# A nanobody against a laminin G domain protein, mutation by mutation

Which residue stands out in this binding site? It is a tyrosine, an aromatic ring with nonpolar, polar and charged residues around it. It belongs to a Laminin G domain protein from Planctomycetota, and the sequence shown may be one domain of it.

Target sequence: MPAYGRTMATLAMLILLLPTFAHAEEESPAKELETVAKDDFETNSKQWEFLDSDSWQYTVVNDRGILSQYVRESDYKPPHRSPLHVALLKEHAVSDFELTVSVRSTVEEYPHRDACLFFGYVDSAHFYYVHLGKLGDPHCNQIFIVNGADRKAISVTTTEGTPWDDEWHRVKIVRDVESGKIEIYFDDFKTPAMTAEDTTFKAGRVGVGSFDDCADWDDFELRGVPAEVAESAEAEK

The binder is a nanobody, a single antibody domain that reaches its target mainly through three loops, CDR1, CDR2 and CDR3.

Starting nanobody: QVQLVETGGGLVQPGGSLRLSCTASGFTFSLYLMTWYRQAPGKQRELVAVINVDGSRSNYTDSVRGRFTISRDNTKNMVYLQMNSLKPEDTAVYYCNVHGGNSWGQGTQVTVSS

This is the structural model for those sequences.
């Protein structure tokens, strides 16, 4: 949008108008993010480590291979209040990234029915996660940080809830470490459902799961800038 | 295509036992998580037990843990629910299904009553 009509008054200084404002927006470009990992779950879930090992199963639904987190109860005890169901991608960590994945619910609707995605995952006490809650409140449908303490909401914007159900939905996370940008998209990849700005964790692993619920997952893709895998916090079986 | 047939319900006294069976067809049974649900009159259907694809792991809702055992036989395409120490509050129609499935059988009635 041009400067609301002021520009022309300065016509006498006209020449000068030129350049600088064209673009603010400028920034650019984008380093192209390379594909780091993909998983369509058609035959197995071997790329994934499960902190709550008894809650996850590769399975088939309507001829479609999926990863199911199928038990609400968890044997995983995180050191701080944070999600009880955690599947982490093996062997990959990223700094800047874009992640996409499909998710659906397999349980009856209720307000705090949730799914989570993890990123910047350094260990069980240091990571971000997004909570996709059916109805939003200060403790639900937010972006969280766990940083040596119980989770803390860091969302700048969110919505009144994420309208996920028993149909498949797409989720996208966009992360730019230098600016601190975190953007979460649900179905519509044009307008973020949630945003945050935080520079605490510069790289880490990514994952899927839930706080204390159930969800099915499919069609995972991670594009990003590879980083070294941090010291593992994986749960052992 | 998915077909689920539940059997083994009946009337039993408190403290008694029943074994439910579910015959499944129309899909490759050994690739599917299987679940037992129940629905009491006027209540929503609730999960009772779930078992993974090879039968090596299962889980239960708290009200039945220690009393009920889910199992499966992938050579016969069957899933079972052994119900011991039955209580009046276990009275319901019991259904099996694939995980996340929306095709239901007729169910089998379990009534626990003196």
């Amino acid at each position: 949008m041009p400067a609301y009509g002021r520009t022309m008054a300065t016509l006498a200084m006209l020449i000068l108008l030129l350049p600088t404002f064209a673009h603010a927006e400028e920034e650019s470009p984008a380093k192209e993010l390379e594909t780091v990992a993909k998983d369509d779950f058609e035959t197995n879930s071997k790329q994934w480590e499960f902190l709550d090992s008894d809650s996850w199963q590769y399975t088939v639904v309507n001829d479609r291979g999926i990863l199911s987190q199928y038990v609400r109860e968890s044997d995983y005890k995180p050191p701080h209040r944070s999600p009880l169901h955690v599947a982490l991608l093996k062997e990959h960590a990223v700094s800047d990234f874009e992640l996409t994945v499909s998710v659906r619910s397999t349980v009856e609707e209720y307000p705090h029915r949730d799914a989570c995605l993890f990123f910047g995952y350094v260990d069980s006490a240091h990571f971000y996660y997004v909570h996709l809650g059916k109805l939003g409140d200060p403790h639900c449908n937010q972006i969280f940080i766990v940083n040596g303490a119980d989770r803390k909401a860091i969302s700048v914007t969110t919505t009144e809830g994420t309208p996920w159900d028993d149909e498949w939905h797409r989720v996208k996370i966009v992360r730019d470490v230098e600016s601190g940008k975190i953007e979460i998209y649900f179905d519509d990849f044009k307008t973020p459902a949630m945003t945050a700005e935080d520079t605490t964790f510069k790289a880490g692993r990514v994952g899927v799961g839930s706080f204390d619920d159930c969800a099915d997952w499919d069609d995972f893709e991670l594009r990003g800038v590879p980083a070294e895998v941090a010291e593992s916090a994986e749960a052992e079986k | 295509q998915v077909q689920l047939v539940e059997t083994g319900g009946g009337l039993v006294q408190p403290g008694g036992s029943l074994r439910l069976s579910c015959t499944a067809s129309g899909f490759t049974f050994s690739l599917y998580l299987m679940t037992w649900y129940r629905q009491a009159p006027g209540k929503q259907r609730e999960l009772v037990a779930v078992i993974n694809v090879d039968g090596s792991r299962s889980n239960y809702t708290d009200s039945v843990r220690g009393r009920f055992t889910i199992s499966r036989d992938n050579t016969k395409n069957m899933v079972y629910l052994q119900m011991n120490s039955l209580k009046p509050e276990d009275t319901a129609v019991y259904y099996c299904n694939v995980h996340g499935g929306n095709s239901w059988g007729q169910g089998t009635q379990v009534t626990v009553s003196s």

How do the two meet at the start? The tyrosine is the target's Tyr70, and the binder's Leu33, Val50 and Asn52 all pack against it. The binder's Arg57 forms a salt bridge with the target's Asp54, and its His99 reaches Ser68, Asp216 and Thr106. Numbers run sequentially along each chain, not by an antibody scheme.

Where do the outcomes come from? Both the structures and the changes in binding are computed by a model that scores predicted interfaces; nothing here is measured. Each step mutates the incumbent, meaning the best design so far.

## Leucine 31 to histidine

What does a histidine do at position 31, in CDR1? It is expected to hurt, so the incumbent stays. Leu31 offers the target a hydrogen bond from its backbone to Thr59, and His31 keeps that same bond. The contacts therefore don't explain the loss.

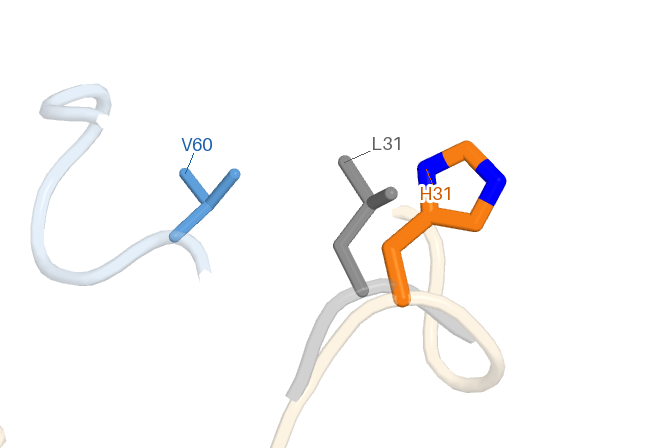
Leucine 31 to histidine, with the old side chain in gray, the new one in orange and the target's Val60 in blue. In every panel, a dashed line is a polar contact in that particular model; some don't hold up in repeat predictions, and the text doesn't count them.

## Leucine 31 to arginine, leucine 33 to lysine

Can CDR1 carry two positive charges, at positions 31 and 33? This pair is a far poorer predicted binder, and the incumbent stays. In the incumbent, Leu33 packs on the target's Gln57, Thr59 and Tyr70 and bonds to Thr59 through its backbone, as Leu31 does. With both mutations the model no longer settles on a trustworthy placement, so there are no new contacts to read. Long charged chains probably suit this partly nonpolar patch badly, but the step can't say which one does the harm.

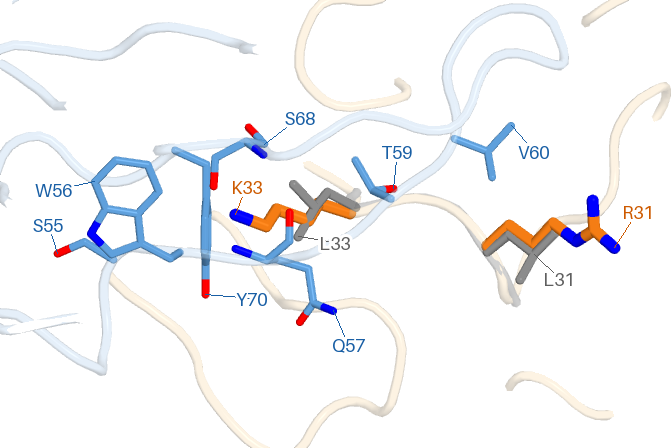
Leucine 31 to arginine and leucine 33 to lysine, laid onto the earlier design's pose, with the target's Ser55, Trp56, Gln57, Thr59, Val60, Ser68 and Tyr70.

## Asparagine 59 to aspartate

What if Asn59, in CDR2, becomes a negatively charged aspartate? The mutation is expected to help, and the new design becomes the incumbent. Asn59 packs on the target's Val71. Asp59 keeps that contact and adds a hydrogen bond to the backbone of Arg72, which likely accounts for the gain.

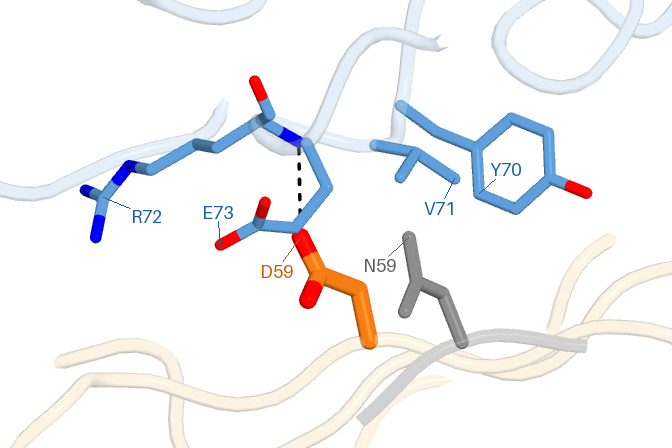
Asparagine 59 to aspartate, with the target's Tyr70, Val71, Arg72 and Glu73.

## Aspartate 59 to tyrosine, asparagine 102 to histidine

Could a large ring at 59 do more, alongside a histidine at 102 in CDR3? Together they make a poorer predicted binder, and Asp59 and Asn102 stay. Tyr59 packs on the target's Tyr70 and Val71 and bonds to the backbone of Asp54, but the bond to Arg72's backbone is gone. His102 makes only marginal contact with Asn62 and Arg104, much as Asn102 does with Asn62. Elsewhere, Arg57 stops packing on Val71, while His99 gains a bond to Ser68. This mixed picture doesn't clearly explain the result, and neither mutation can be blamed alone.

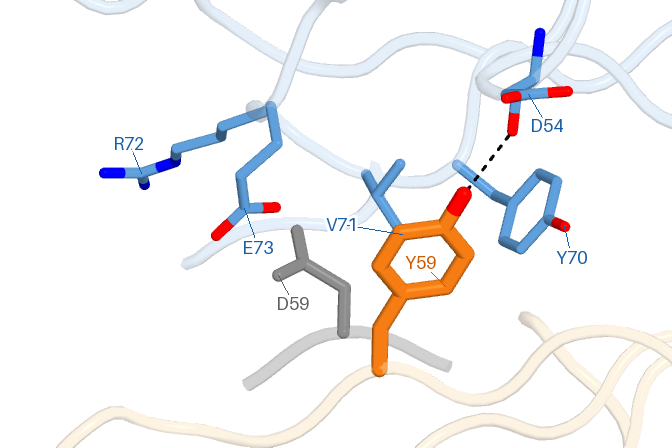
Aspartate 59 to tyrosine, with the target's Asp54, Tyr70, Val71, Arg72 and Glu73.

## Asparagine 52 to isoleucine

Does the central tyrosine prefer a greasy partner at position 52, in CDR2? The mutation is expected to hurt badly, and the incumbent stays. Asn52 packs on the target's Tyr70; with Ile52 the model finds no placement it can trust. Isoleucine has no polar group to offer the tyrosine's hydroxyl or its surroundings, which may be part of the problem.

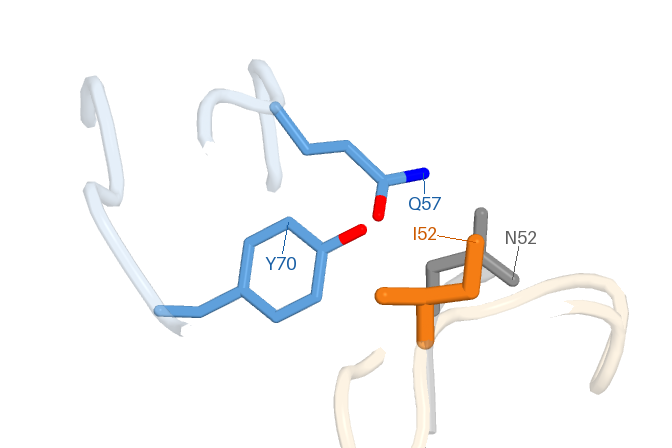
Asparagine 52 to isoleucine, with the target's Gln57 and Tyr70.

## Histidine 99 to glutamine

Can glutamine, also polar but without a ring, replace His99 in CDR3? It makes a far poorer predicted binder, so His99 stays. In the incumbent, His99 packs on the target's Thr106 and bonds to Arg104 through its backbone. Gln99 bonds to Ser68 instead and loses both, while neighboring Gly100 loses its own backbone bond to Arg104. One new bond probably doesn't repay those losses.

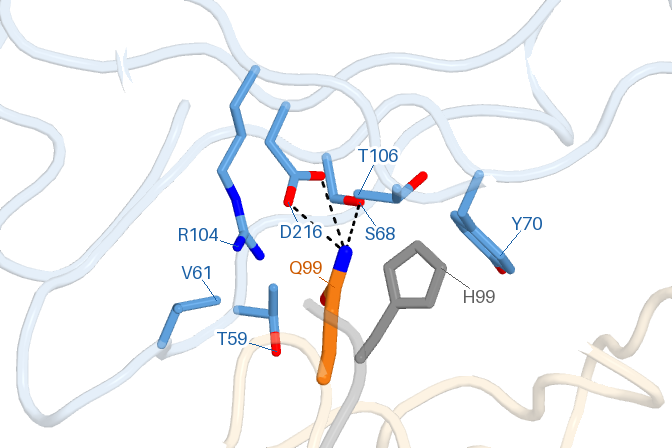
Histidine 99 to glutamine, with the target's Thr59, Val61, Ser68, Tyr70, Arg104, Thr106 and Asp216.

## Leucine 33 to phenylalanine, arginine 57 to lysine

What if Leu33 grows into a phenylalanine while Arg57, in CDR2, becomes a lysine? The pair is expected to hurt badly, and the incumbent stays. Leu33 packs on the target's Gln57, Thr59 and Tyr70; Arg57 packs on Tyr70 and Val71 and bonds to Asp54's backbone. The model gives no dependable placement for either replacement. Phenylalanine may be too bulky for leucine's place, but lysine changes at the same time, so the cause stays open.

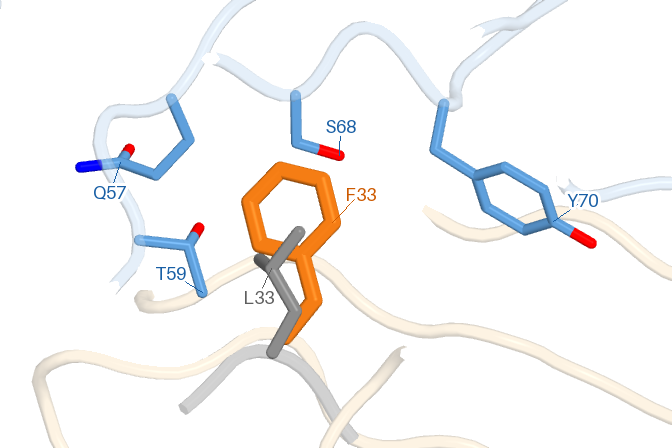
Leucine 33 to phenylalanine, with the target's Gln57, Thr59, Ser68 and Tyr70.

## Valine 53 to glutamate

Would a charged side chain at position 53, in CDR2, make more of the target's Gln57? The result is a far poorer predicted binder, and Val53 stays. Val53 simply packs on Gln57. Glu53 packs there too and adds a hydrogen bond, yet Leu33 loses both its packing on Gln57 and its backbone bond to Thr59. The new bond seems to cost more than it brings.

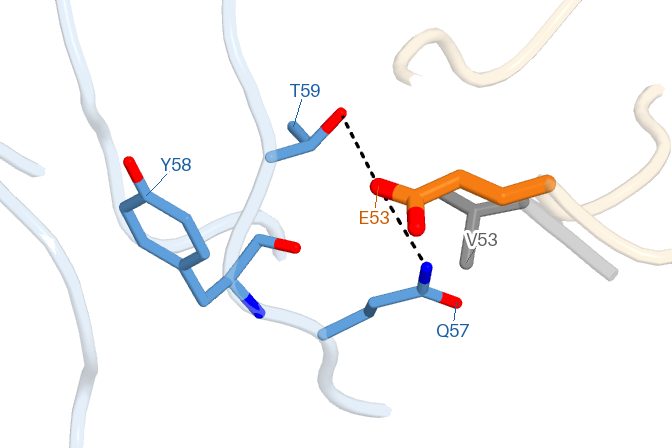
Valine 53 to glutamate, with the target's Gln57, Tyr58 and Thr59.

## Leucine 33 to valine, aspartate 59 to glutamate

Do two conservative swaps, one slightly shorter and one slightly longer, leave binding intact? They are expected to hurt, and the incumbent stays. Val33 keeps its contacts with the target's Gln57 and Thr59 but no longer reaches Tyr70. Glu59 still packs on Val71, but it loses the bond to Arg72's backbone and sits near Glu73, a like charge. Either change could contribute, and the step doesn't separate them.

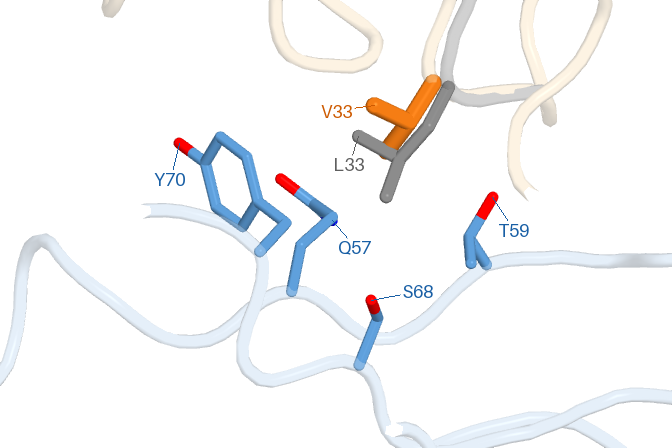
Leucine 33 to valine, with the target's Gln57, Thr59, Ser68 and Tyr70.

## Tyrosine 32 to histidine, asparagine 102 to tyrosine

What happens when CDR1 gives up a tyrosine at 32 and CDR3 gains one at 102? The pair is a better predicted binder and becomes the incumbent. Tyr32 packs on the target's Val60; His32 does too, and adds a hydrogen bond to that residue's backbone. Asn102 makes only slight contact with Asn62, whereas Tyr102 bonds to Arg104 and to the backbone of Asp166. The added polar contacts plausibly explain the gain, but its split between the two mutations is unknown.

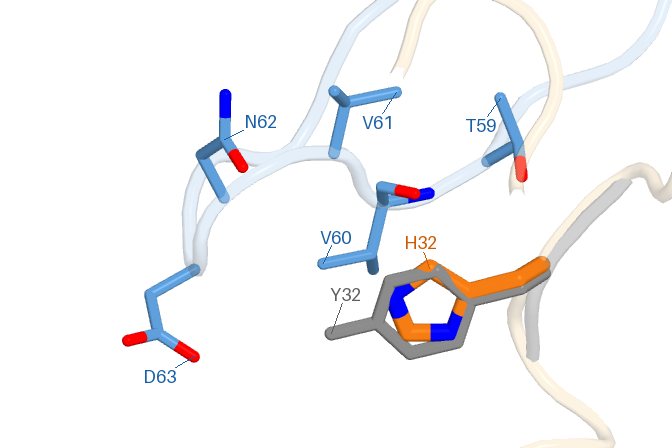
Tyrosine 32 to histidine, with the target's Thr59, Val60, Val61, Asn62 and Asp63.

## Histidine 32 to tryptophan

Does a still larger ring suit position 32? Tryptophan is expected to hurt, so His32 stays. His32 packs on the target's Val60 and bonds to its backbone; Trp32 has only slight contact with Thr59 and Val60. Its size probably works against it here.

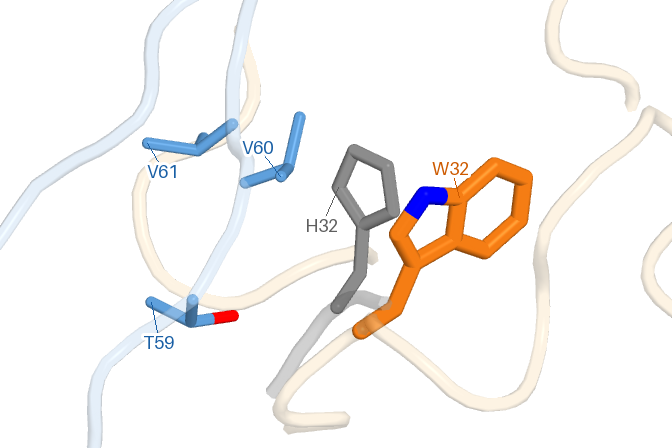
Histidine 32 to tryptophan, with the target's Thr59, Val60 and Val61.

## Arginine 57 to phenylalanine

Can an aromatic ring take over from Arg57? It makes a poorer predicted binder, and the arginine stays. Arg57 packs on the target's Tyr70 and Val71. Phe57 packs on Val71 and Asp54 but not Tyr70, and Asp59 loses its bond to Arg72's backbone. An uncharged ring is also likely a worse neighbor for the acidic Asp54.

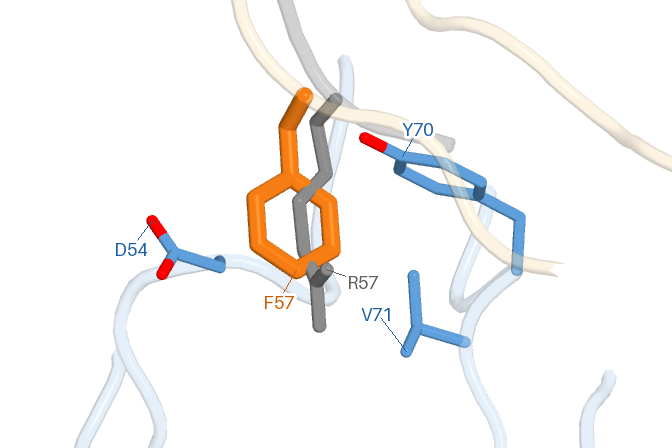
Arginine 57 to phenylalanine, with the target's Asp54, Tyr70 and Val71.

## Valine 98 to asparagine

What if Val98, in CDR3, trades its nonpolar side chain for a polar one? The mutation is expected to help, and this design is the new incumbent. Val98 packs on the target's Val61, which Asn98 hardly meets. Next door, however, His99 gains hydrogen bonds to Ser68 and Asp216, plus one from its backbone to Arg104. The benefit therefore seems to come through His99 rather than from Asn98 itself.

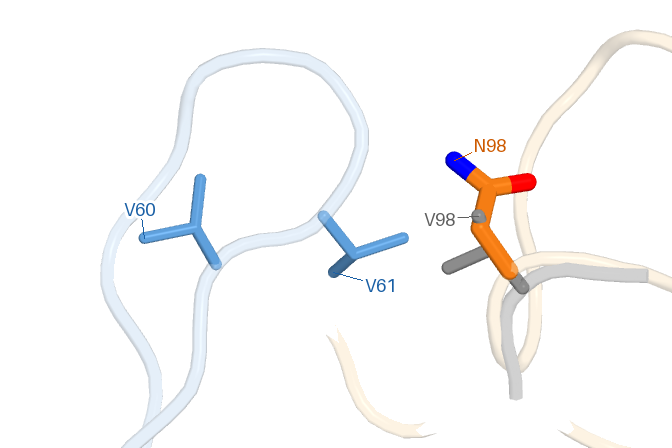
Valine 98 to asparagine, with the target's Val60 and Val61.

## Leucine 31 to serine

Does position 31 need its leucine? Serine leaves predicted binding about the same, and the incumbent stays. Leu31 packs on the target's Val60 and makes backbone bonds to Thr59 and Val60. Ser31 keeps both bonds and loses only the packing, which suggests that the packing matters little.

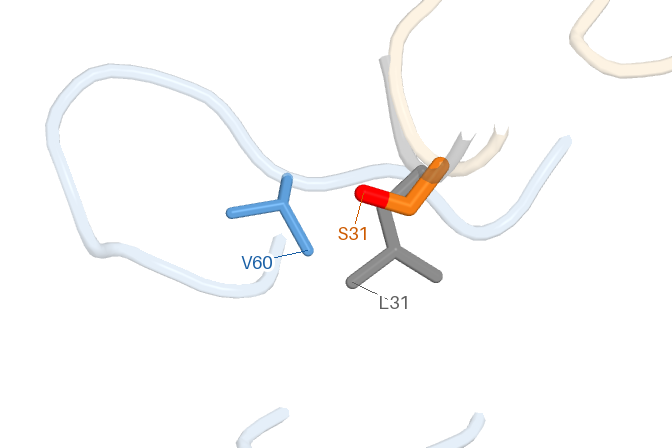
Leucine 31 to serine, with the target's Val60.

## The final design

Which design comes out best? It is the one carrying histidine 32, aspartate 59, asparagine 98 and tyrosine 102, and it is a far better predicted binder than the start.

Final nanobody: QVQLVETGGGLVQPGGSLRLSCTASGFTFSLHLMTWYRQAPGKQRELVAVINVDGSRSDYTDSVRGRFTISRDNTKNMVYLQMNSLKPEDTAVYYCNNHGGYSWGQGTQVTVSS

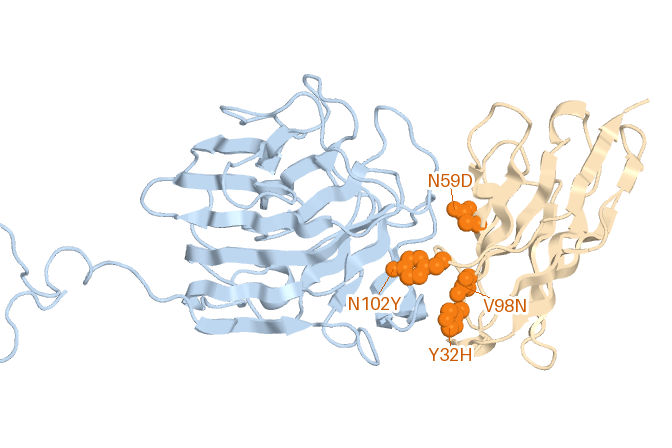
The whole final complex, with the target in pale blue, the binder in pale orange and the side chains that differ from the start as orange spheres.

## What this target wants from a binder

Which positions carry the interface? The predictions favor a center built on the target's Tyr70, with Leu33 and Asn52 against it. Asn52 should stay polar, since isoleucine fares far worse. Leucine is the safest choice at 33: lysine, phenylalanine and valine all appear in poorer designs, though each time beside another mutation. Val53 is best left small and nonpolar, because glutamate there is expected to hurt badly.

What suits the edges? Near the target's Asp54, arginine at 57 is favored over phenylalanine; lysine is tested only in a pair. At 59, aspartate beats asparagine, while tyrosine and glutamate appear only in poorer pairs. At 32, histidine is favored over tryptophan, but its edge over the original tyrosine is entangled with tyrosine 102.

And CDR3? His99 is the residue to protect, with asparagine favored over valine beside it at 98. Position 31 tolerates serine but not histidine, perhaps because its backbone does most of the visible work.

What should be avoided? The predictions warn against bulk at 32, negative charge at 53, and any change that costs Leu33 or His99 its contacts.